# Fitting an antibody to an acidic, partly nonpolar protein surface

The site on this DUF2750 domain-containing protein from Pseudomonadota posed a mixed chemical problem. Along a largely helical surface, aspartates and glutamates lay close to aromatic and aliphatic side chains. A binder had to cover nonpolar surface without burying carboxylates that lacked a partner.

Target sequence: MTSQSALSDNEEQNYELFLQQVQASGQVWGLHGKEGWALCESIEFEDTEVFPFWSQEDFAAAMCTEEWSIYEPKAISLEDFLTEWLPGIHEDDALVGPNWDTELTGLEIEPADLAKALAPDA

Starting antibody Fv: VH: QVQLVESGGGLVQPGRSLRLSCAASGFTFDKYNMHWVRQVPGKGLEWVSGINSLTLSTVYADFVKGRFTIARDNAKNSLFLQMNSLRAEDTALYYCAKRVFDLVRTKPYMDVWGQGTTVTVSS VL: AIQMTQSPSSLSASVGDRVTITCRTSQTDGYSLNWYQQKPGKAPKLLIYDASNLQSGVPSRFSGSGYGTDFTLTISSLQPEDFATYFCQQGKLLIAAFGQGTKVEIK

The predicted pose of the binder on its target:
Amino acid sequence: MTSQSALSDNEEQNYELFLQQVQASGQVWGLHGKEGWALCESIEFEDTEVFPFWSQEDFAAAMCTEEWSIYEPKAISLEDFLTEWLPGIHEDDALVGPNWDTELTGLEIEPADLAKALAPDA
Amino acid sequence: QVQLVESGGGLVQPGRSLRLSCAASGFTFDKYNMHWVRQVPGKGLEWVSGINSLTLSTVYADFVKGRFTIARDNAKNSLFLQMNSLRAEDTALYYCAKRVFDLVRTKPYMDVWGQGTTVTVSS
Amino acid sequence: AIQMTQSPSSLSASVGDRVTITCRTSQTDGYSLNWYQQKPGKAPKLLIYDASNLQSGVPSRFSGSGYGTDFTLTISSLQPEDFATYFCQQGKLLIAAFGQGTKVEIK
Repeated sequence: MTSQSALSDNEEQNYELFLQQVQASGQVWGLHGKEGWALCESIEFEDTEVFPFWSQEDFAAAMCTEEWSIYEPKAISLEDFLTEWLPGIHEDDALVGPNWDTELTGLEIEPADLAKALAPDA
Repeated sequence: QVQLVESGGGLVQPGRSLRLSCAASGFTFDKYNMHWVRQVPGKGLEWVSGINSLTLSTVYADFVKGRFTIARDNAKNSLFLQMNSLRAEDTALYYCAKRVFDLVRTKPYMDVWGQGTTVTVSS
Repeated sequence: AIQMTQSPSSLSASVGDRVTITCRTSQTDGYSLNWYQQKPGKAPKLLIYDASNLQSGVPSRFSGSGYGTDFTLTISSLQPEDFATYFCQQGKLLIAAFGQGTKVEIK
């Protein structure tokens, strides 16, 4: 197993890396601060929130600058992510941003699609 | 109006099987994890089983493992409990319950319950 | 396994009384603590979620407090419709457990 020191400029590769690394490590990283978890507005849909997550702590930590300097990386187990977070994000009609780069560039993924990708059949 | 309606209860002999249904309306069923909870009249609540809305993974209380199977059909807004090898101690009122995960507090709760359906296991 | 203990098991009170019910749990991190009311012959009804948040439509005489392992449900001025059994519940992931219940009866 090899870790990467940086994300690429390719959104699809970053998403594939997210899937691979999260399945291997069993955890996901969000940004958490005093006022809650970091989120953004969707660029594709009006009135839609996107929750960004990262597959490595250092990927998440790189985001903690400027307006996001009030956050710090916080781990969520893959079991919690699949069982609570993805259904909860789906309940709120929100999306997931996997492995966004420091320019906040990346895919916006439906929670149901991400759950299928992370939780292969038995 | 959010509503859960259980059905399929009845009187059965020990060792037999019964299938409970829960019909959901007034909300988007496939968004929510769902649970079965039971209660012997005049006694406390016992959690029986839960099922994930997205992955369909399942968890069971120890006293029903290997005998009960929870399932859902998101297209039909329905939750099921297949109960095999029934015992007298399975006699109870069975509720289905809708689970919510509060993203702000990152904690779950059961916000809506059905009226329940009675299962009586007796020779 | 989630271990939960409610106190008292039952109590008798008059209309207008202040009622306090406690719940002690074995789990802290990521587990919610919720309170339900159940009237005879009726399904449980959510009162309070995550220790202190009132569910929509629940009268303000109900309040919850606590954190960690020790939680309290308070009814500030008991009303006739509040005579019921109250359950605390804790859960995380798909698992859940309930306290044994506290029956509030007319004195």

All structures were computed, as was every judgement that binding had risen, fallen or held; nothing was measured. HC and LC mark the antibody's heavy and light chains, each numbered sequentially. The starting design served as the first running best.

## Trial 1: HC K31R and F101N

HC Lys31, in CDR-H1, lay against target His90 and Glu91 and formed a salt bridge with Asp93. HC Phe101, in CDR-H3, covered target Glu84, Trp85 and Gly88. With these substitutions, predicted affinity fell sharply.

HC Arg31 kept the salt bridge. HC Asn101 hydrogen-bonded to target Glu84 but left Trp85 and Gly88, and the salt bridge from LC Lys92 to target Asp80 disappeared. Lost aromatic packing was a plausible cause, although neither substitution was tested alone.

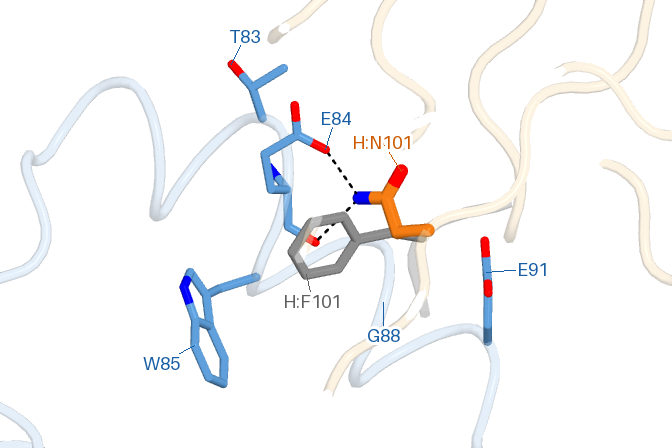
HC F101N beside target Glu84, Trp85 and Gly88, with the old side chain gray, the new one orange and the target blue. Dashes in these pictures mark polar contacts in a single prediction; some don't hold up in repeat predictions, and the text doesn't count them.

## Trial 2: HC N52D

HC Asn52, in CDR-H2, hydrogen-bonded to the backbone of target Leu82. Predicted binding after N52D: greatly reduced.

HC Asp52 only grazed target Leu82, Thr83 and Pro87. An amide can donate a hydrogen bond to a backbone carbonyl and a carboxylate cannot, so the substitution probably removed a needed donor while bringing negative charge to an acidic surface.

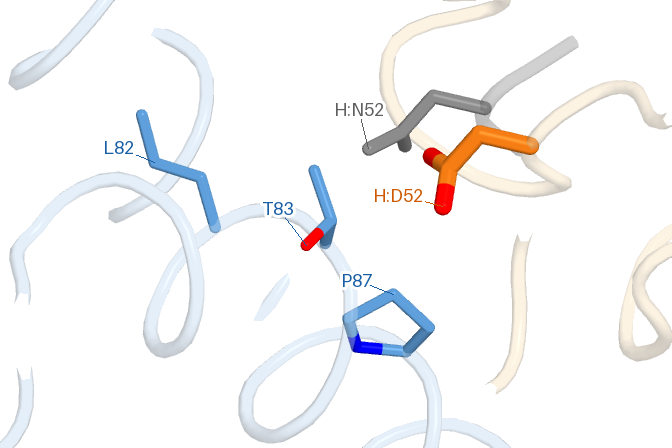
HC N52D with target Leu82, Thr83 and Pro87.

## Trial 3: HC T55R

HC Thr55, also in CDR-H2, rested on target Leu82 and Ala119. T55R was likely a large setback for predicted binding.

HC Arg55 touched target Ala115 and Ala119 but gained no salt bridge, and neighbouring HC Leu54 lost Ala115. A long, charged side chain seemed ill suited to this nonpolar patch.

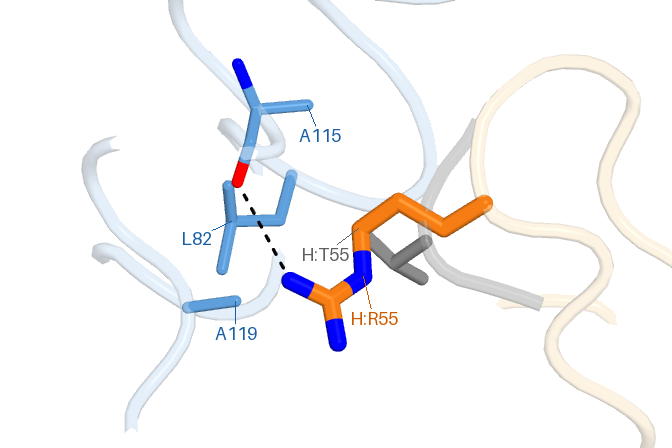
HC T55R with target Leu82, Ala115 and Ala119.

## Trial 4: LC K92R

LC Lys92, in CDR-L3, formed a salt bridge with target Asp80. When the binder was modified by K92R, its computed affinity rose, and this design became the running best.

LC Arg92 made the same salt bridge, so the contacts did not explain the gain. A guanidinium group may simply have met the carboxylate with better geometry.

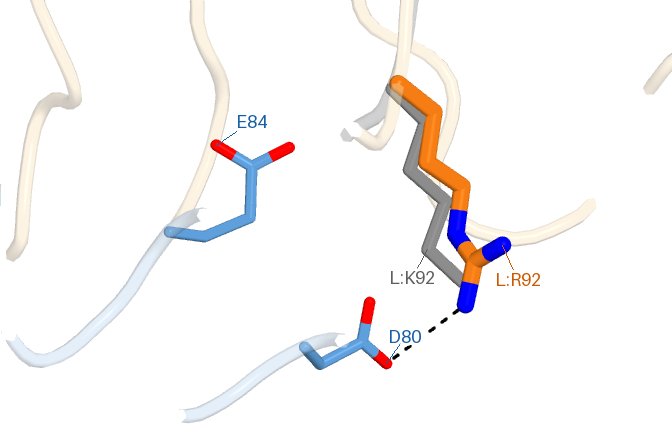
LC K92R with target Asp80 and Glu84.

## Trial 5: HC L103F and LC L93M

HC Leu103, in CDR-H3, nestled among target Phe51, Trp85, Gly88, Ile89 and Asp92. LC Leu93, in CDR-L3, touched target Glu79, Asp80 and Thr83, and its backbone hydrogen-bonded to Glu84. Modelled binding after the pair: much weaker.

HC Phe103 retained only target Phe51 and Asp92. LC Met93 kept the backbone bond and lay against target Thr83 and Glu84. The rigid ring may have fitted poorly where leucine had sat, but the methionine could also have contributed.

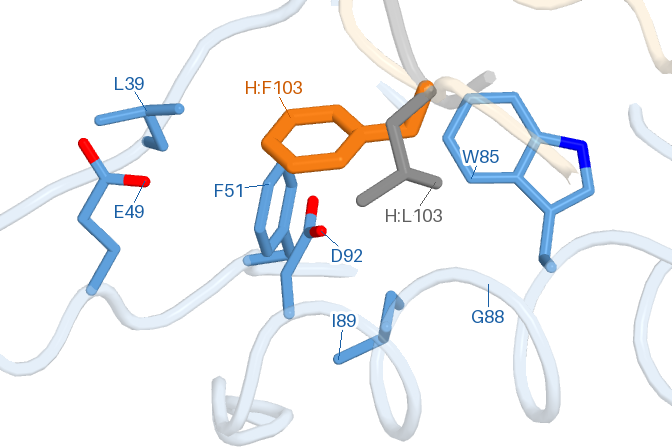
HC L103F with target Phe51, Trp85, Gly88, Ile89 and Asp92.

## Trial 6: HC L103Y

HC Leu103, still in its largely hydrophobic pocket, was this time replaced alone. L103Y was predicted to be a major setback.

HC Tyr103 hydrogen-bonded to target Asp92 and kept most of the packing, but lost Ile89. The backbone bond from HC Phe101 to target Glu91 also went. The bulkier ring probably displaced the loop, at a cost the new bond did not repay.

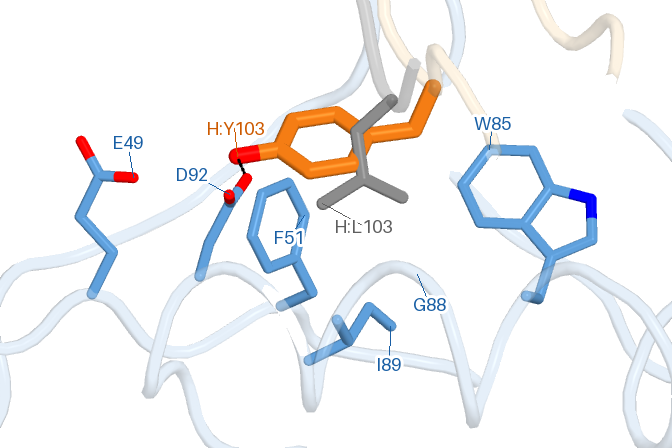
HC L103Y with target Phe51, Trp85, Ile89 and Asp92.

## Trial 7: LC L93R

LC Leu93 presented a nonpolar side chain to target Glu79, Asp80 and Thr83. Through L93R, predicted affinity rose, and the substitution joined LC K92R in the running best.

LC Arg93 formed salt bridges with target Glu79 and Asp80, hydrogen-bonded to Ser77 and kept the backbone bond to Glu84. HC Arg99 exchanged its salt bridge with target Glu84 for a bond to the Thr83 backbone, while HC Thr55 shifted from target Leu82 to Ala115. Arginine plausibly suited these acidic surroundings better than leucine had.

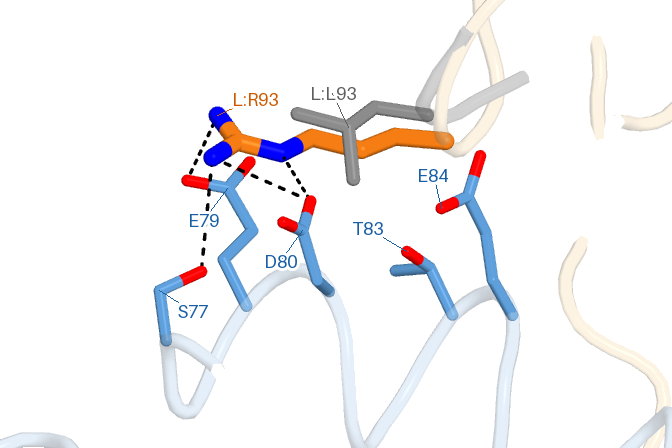
LC L93R with target Ser77, Glu79, Asp80 and Glu84.

## Trial 8: LC R93I

LC Arg93 now engaged target Ser77, Glu79, Asp80 and Thr83. Computed binding after R93I: steeply reduced.

LC Ile93 kept only a contact with target Glu79 and the backbone bond to Glu84, while HC Arg99 returned to Glu84. Isoleucine probably placed branched, nonpolar bulk beside the carboxylates with no charge pairing to compensate.

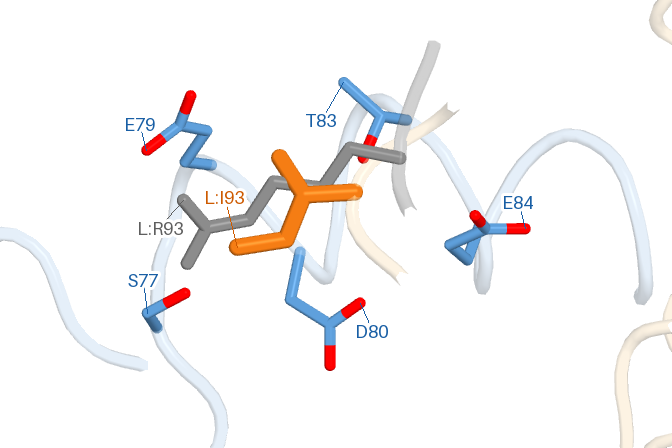
LC R93I with target Glu79, Asp80, Thr83 and Glu84.

## Trial 9: HC L103A and LC R92Y

HC Leu103 filled the pocket by target Phe51, Trp85 and Ile89, and LC Arg92 paired with target Asp80. Together, the substitutions were likely a severe setback for modelled affinity.

HC Ala103 made only glancing contact, and LC Tyr92 offered target Asp80 a neutral hydrogen bond in place of the salt bridge. HC Thr55 also came away from target Ala115 and Ala119. The emptied pocket, the missing charge or both could have been responsible.

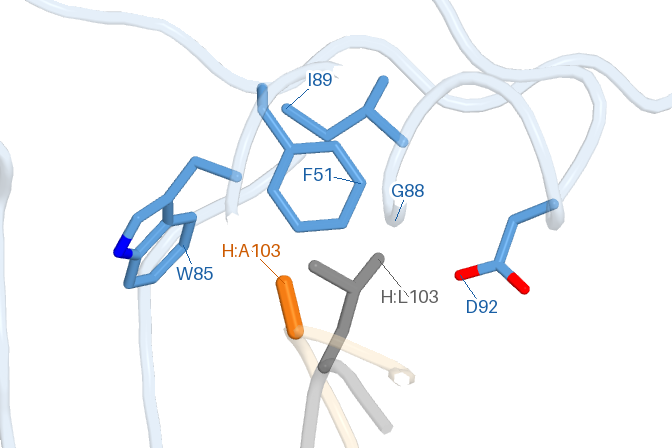
HC L103A with target Phe51, Trp85 and Ile89.

## Trial 10: HC F101S

HC Phe101 lay over target Glu84, Trp85 and Gly88, its backbone bonded to Glu91. With the binder modified by F101S, predicted affinity dropped markedly.

HC Ser101 preserved the backbone bond but none of the packing. Glycine leaves a helix face open for a flat ring to cover, and this isolated substitution suggested that such coverage mattered at target Gly88.

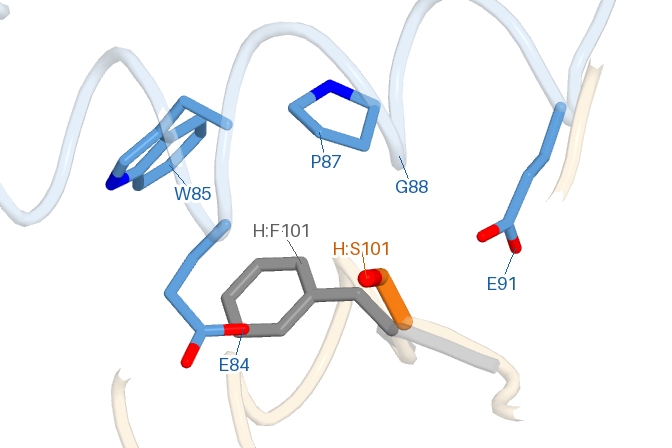
HC F101S with target Glu84, Trp85, Gly88 and Glu91.

## Trial 11: HC Y32S and LC L94I

HC Tyr32, in CDR-H1, leaned on target Glu91, and LC Leu94, in CDR-L3, had started out against target Thr83. Predicted binding after both substitutions: far poorer.

The complex could not be modelled with confidence, so no new contacts could be read. Removing the ring or moving the aliphatic branch point might have unsettled a loop, but the cause remained unknown.

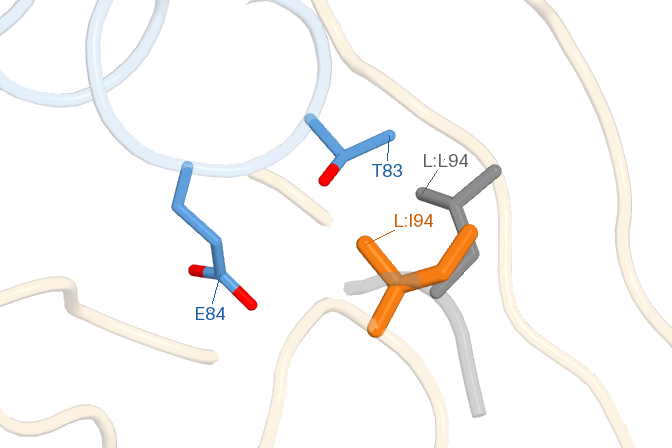
LC L94I with target Thr83 and Glu84.

## Trial 12: HC D30G and LC R93G

HC Asp30, in CDR-H1, just brushed target His90. LC Arg93 held its salt bridges to target Glu79 and Asp80. The pair was likely an improvement in predicted binding, and both substitutions entered the running best.

HC Gly30 remained peripheral. LC Gly93 kept only the backbone bond to target Glu84, and HC Arg99 gained a salt bridge with target Glu91. Removing a negative charge near an acidic target may have helped, as may glycine's flexibility, but neither substitution could be credited alone. The salt bridges from LC Arg93 were apparently dispensable in this setting.

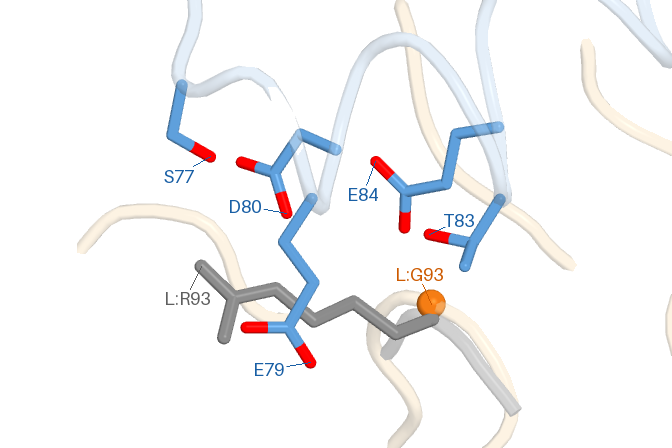
LC R93G with target Ser77, Glu79, Asp80 and Glu84.

## Trial 13: HC L103N

HC Leu103 still contacted target Phe51, Trp85, Gly88, Ile89 and Asp92. Through L103N, computed affinity fell.

HC Asn103 scarcely reached target Asp92, and HC Arg99 lost its salt bridge with target Glu91. Asparagine resembles leucine in shape, so the pocket appeared to need nonpolar character as well as fit.

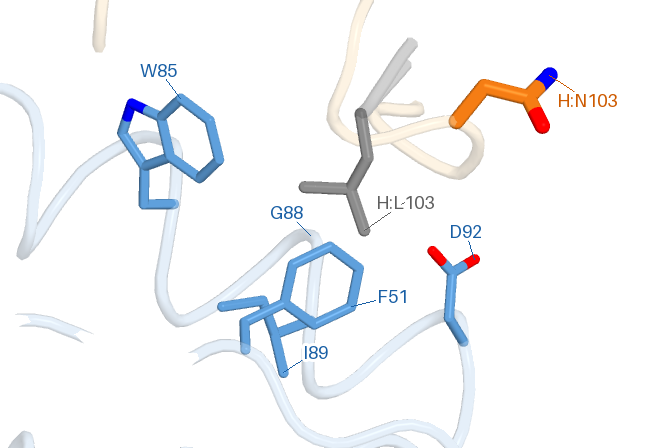
HC L103N with target Phe51, Trp85, Ile89 and Asp92.

## Trial 14: HC Y32R and F101R

HC Tyr32 touched target Glu91, while HC Phe101 covered target Glu84, Trp85 and Gly88. Modelled binding after the two substitutions: heavily reduced.

No reliable arrangement of the complex emerged, leaving the contacts unknown. Nearby glutamates did not rescue the arginines, perhaps because charge could not replace aromatic packing, although the two effects were not separated.

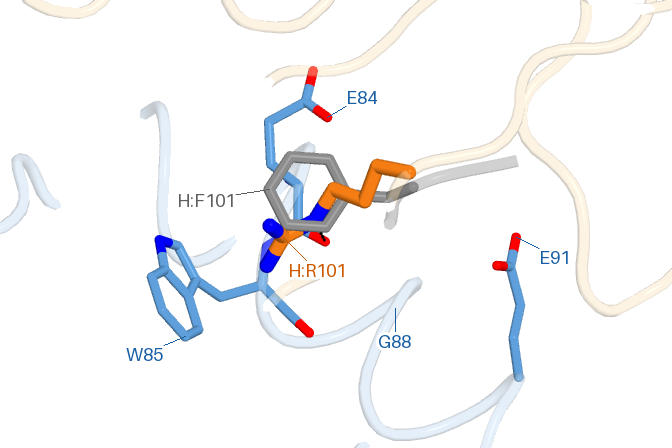
HC F101R with target Glu84, Trp85, Gly88 and Glu91.

## The final design

The best design overall came from trial 12 and differed from the start by HC D30G, LC K92R and LC L93G. It was predicted to bind far better than the starting antibody, with a confidently modelled interface.

Final sequence: VH: QVQLVESGGGLVQPGRSLRLSCAASGFTFGKYNMHWVRQVPGKGLEWVSGINSLTLSTVYADFVKGRFTIARDNAKNSLFLQMNSLRAEDTALYYCAKRVFDLVRTKPYMDVWGQGTTVTVSS VL: AIQMTQSPSSLSASVGDRVTITCRTSQTDGYSLNWYQQKPGKAPKLLIYDASNLQSGVPSRFSGSGYGTDFTLTISSLQPEDFATYFCQQGRGLIAAFGQGTKVEIK

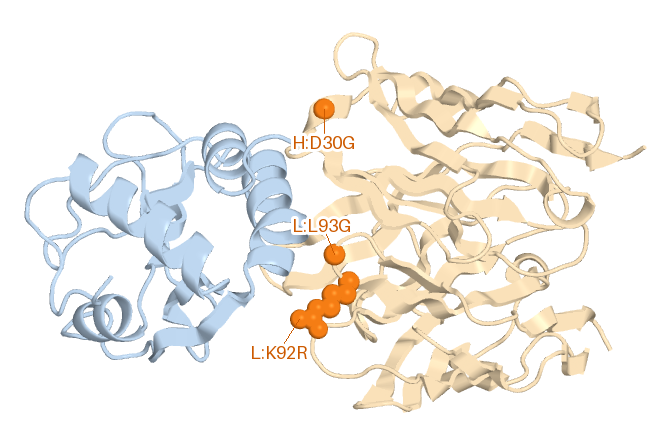
The whole final complex, with the target pale blue, the binder pale orange and the side chains that differ from the start as orange spheres.

## What the target wanted from a binder

The predictions favored a nonpolar centre, with HC Leu103 among target Phe51, Trp85 and Ile89 and the ring of HC Phe101 over target Trp85 and Gly88. Every design that replaced either fared worse. CDR-H2 appeared to need a neutral donor, HC Asn52, for the target Leu82 backbone, and a compact residue, HC Thr55, by target Ala115 and Ala119. HC Leu54 packed broadly around target Leu86 and Pro87 but was never varied.

At the acidic margins, the models favored LC Arg92 against target Asp80, and the final design also paired HC Lys31 with target Asp93 and HC Arg99 with target Glu91. LC position 93 kept its backbone bond to target Glu84 in every variant, and did best as arginine or, alongside HC Gly30, as glycine.

The predictions argued against aromatic, tiny or polar residues at HC 103, small polar residues at HC 101, a carboxylate at HC 52, arginine at HC 55 and isoleucine at LC 93. HC Tyr32 seemed safest left alone, though it was only changed in pairs. Added positive charge was favored only where it met a carboxylate and left the central packing intact.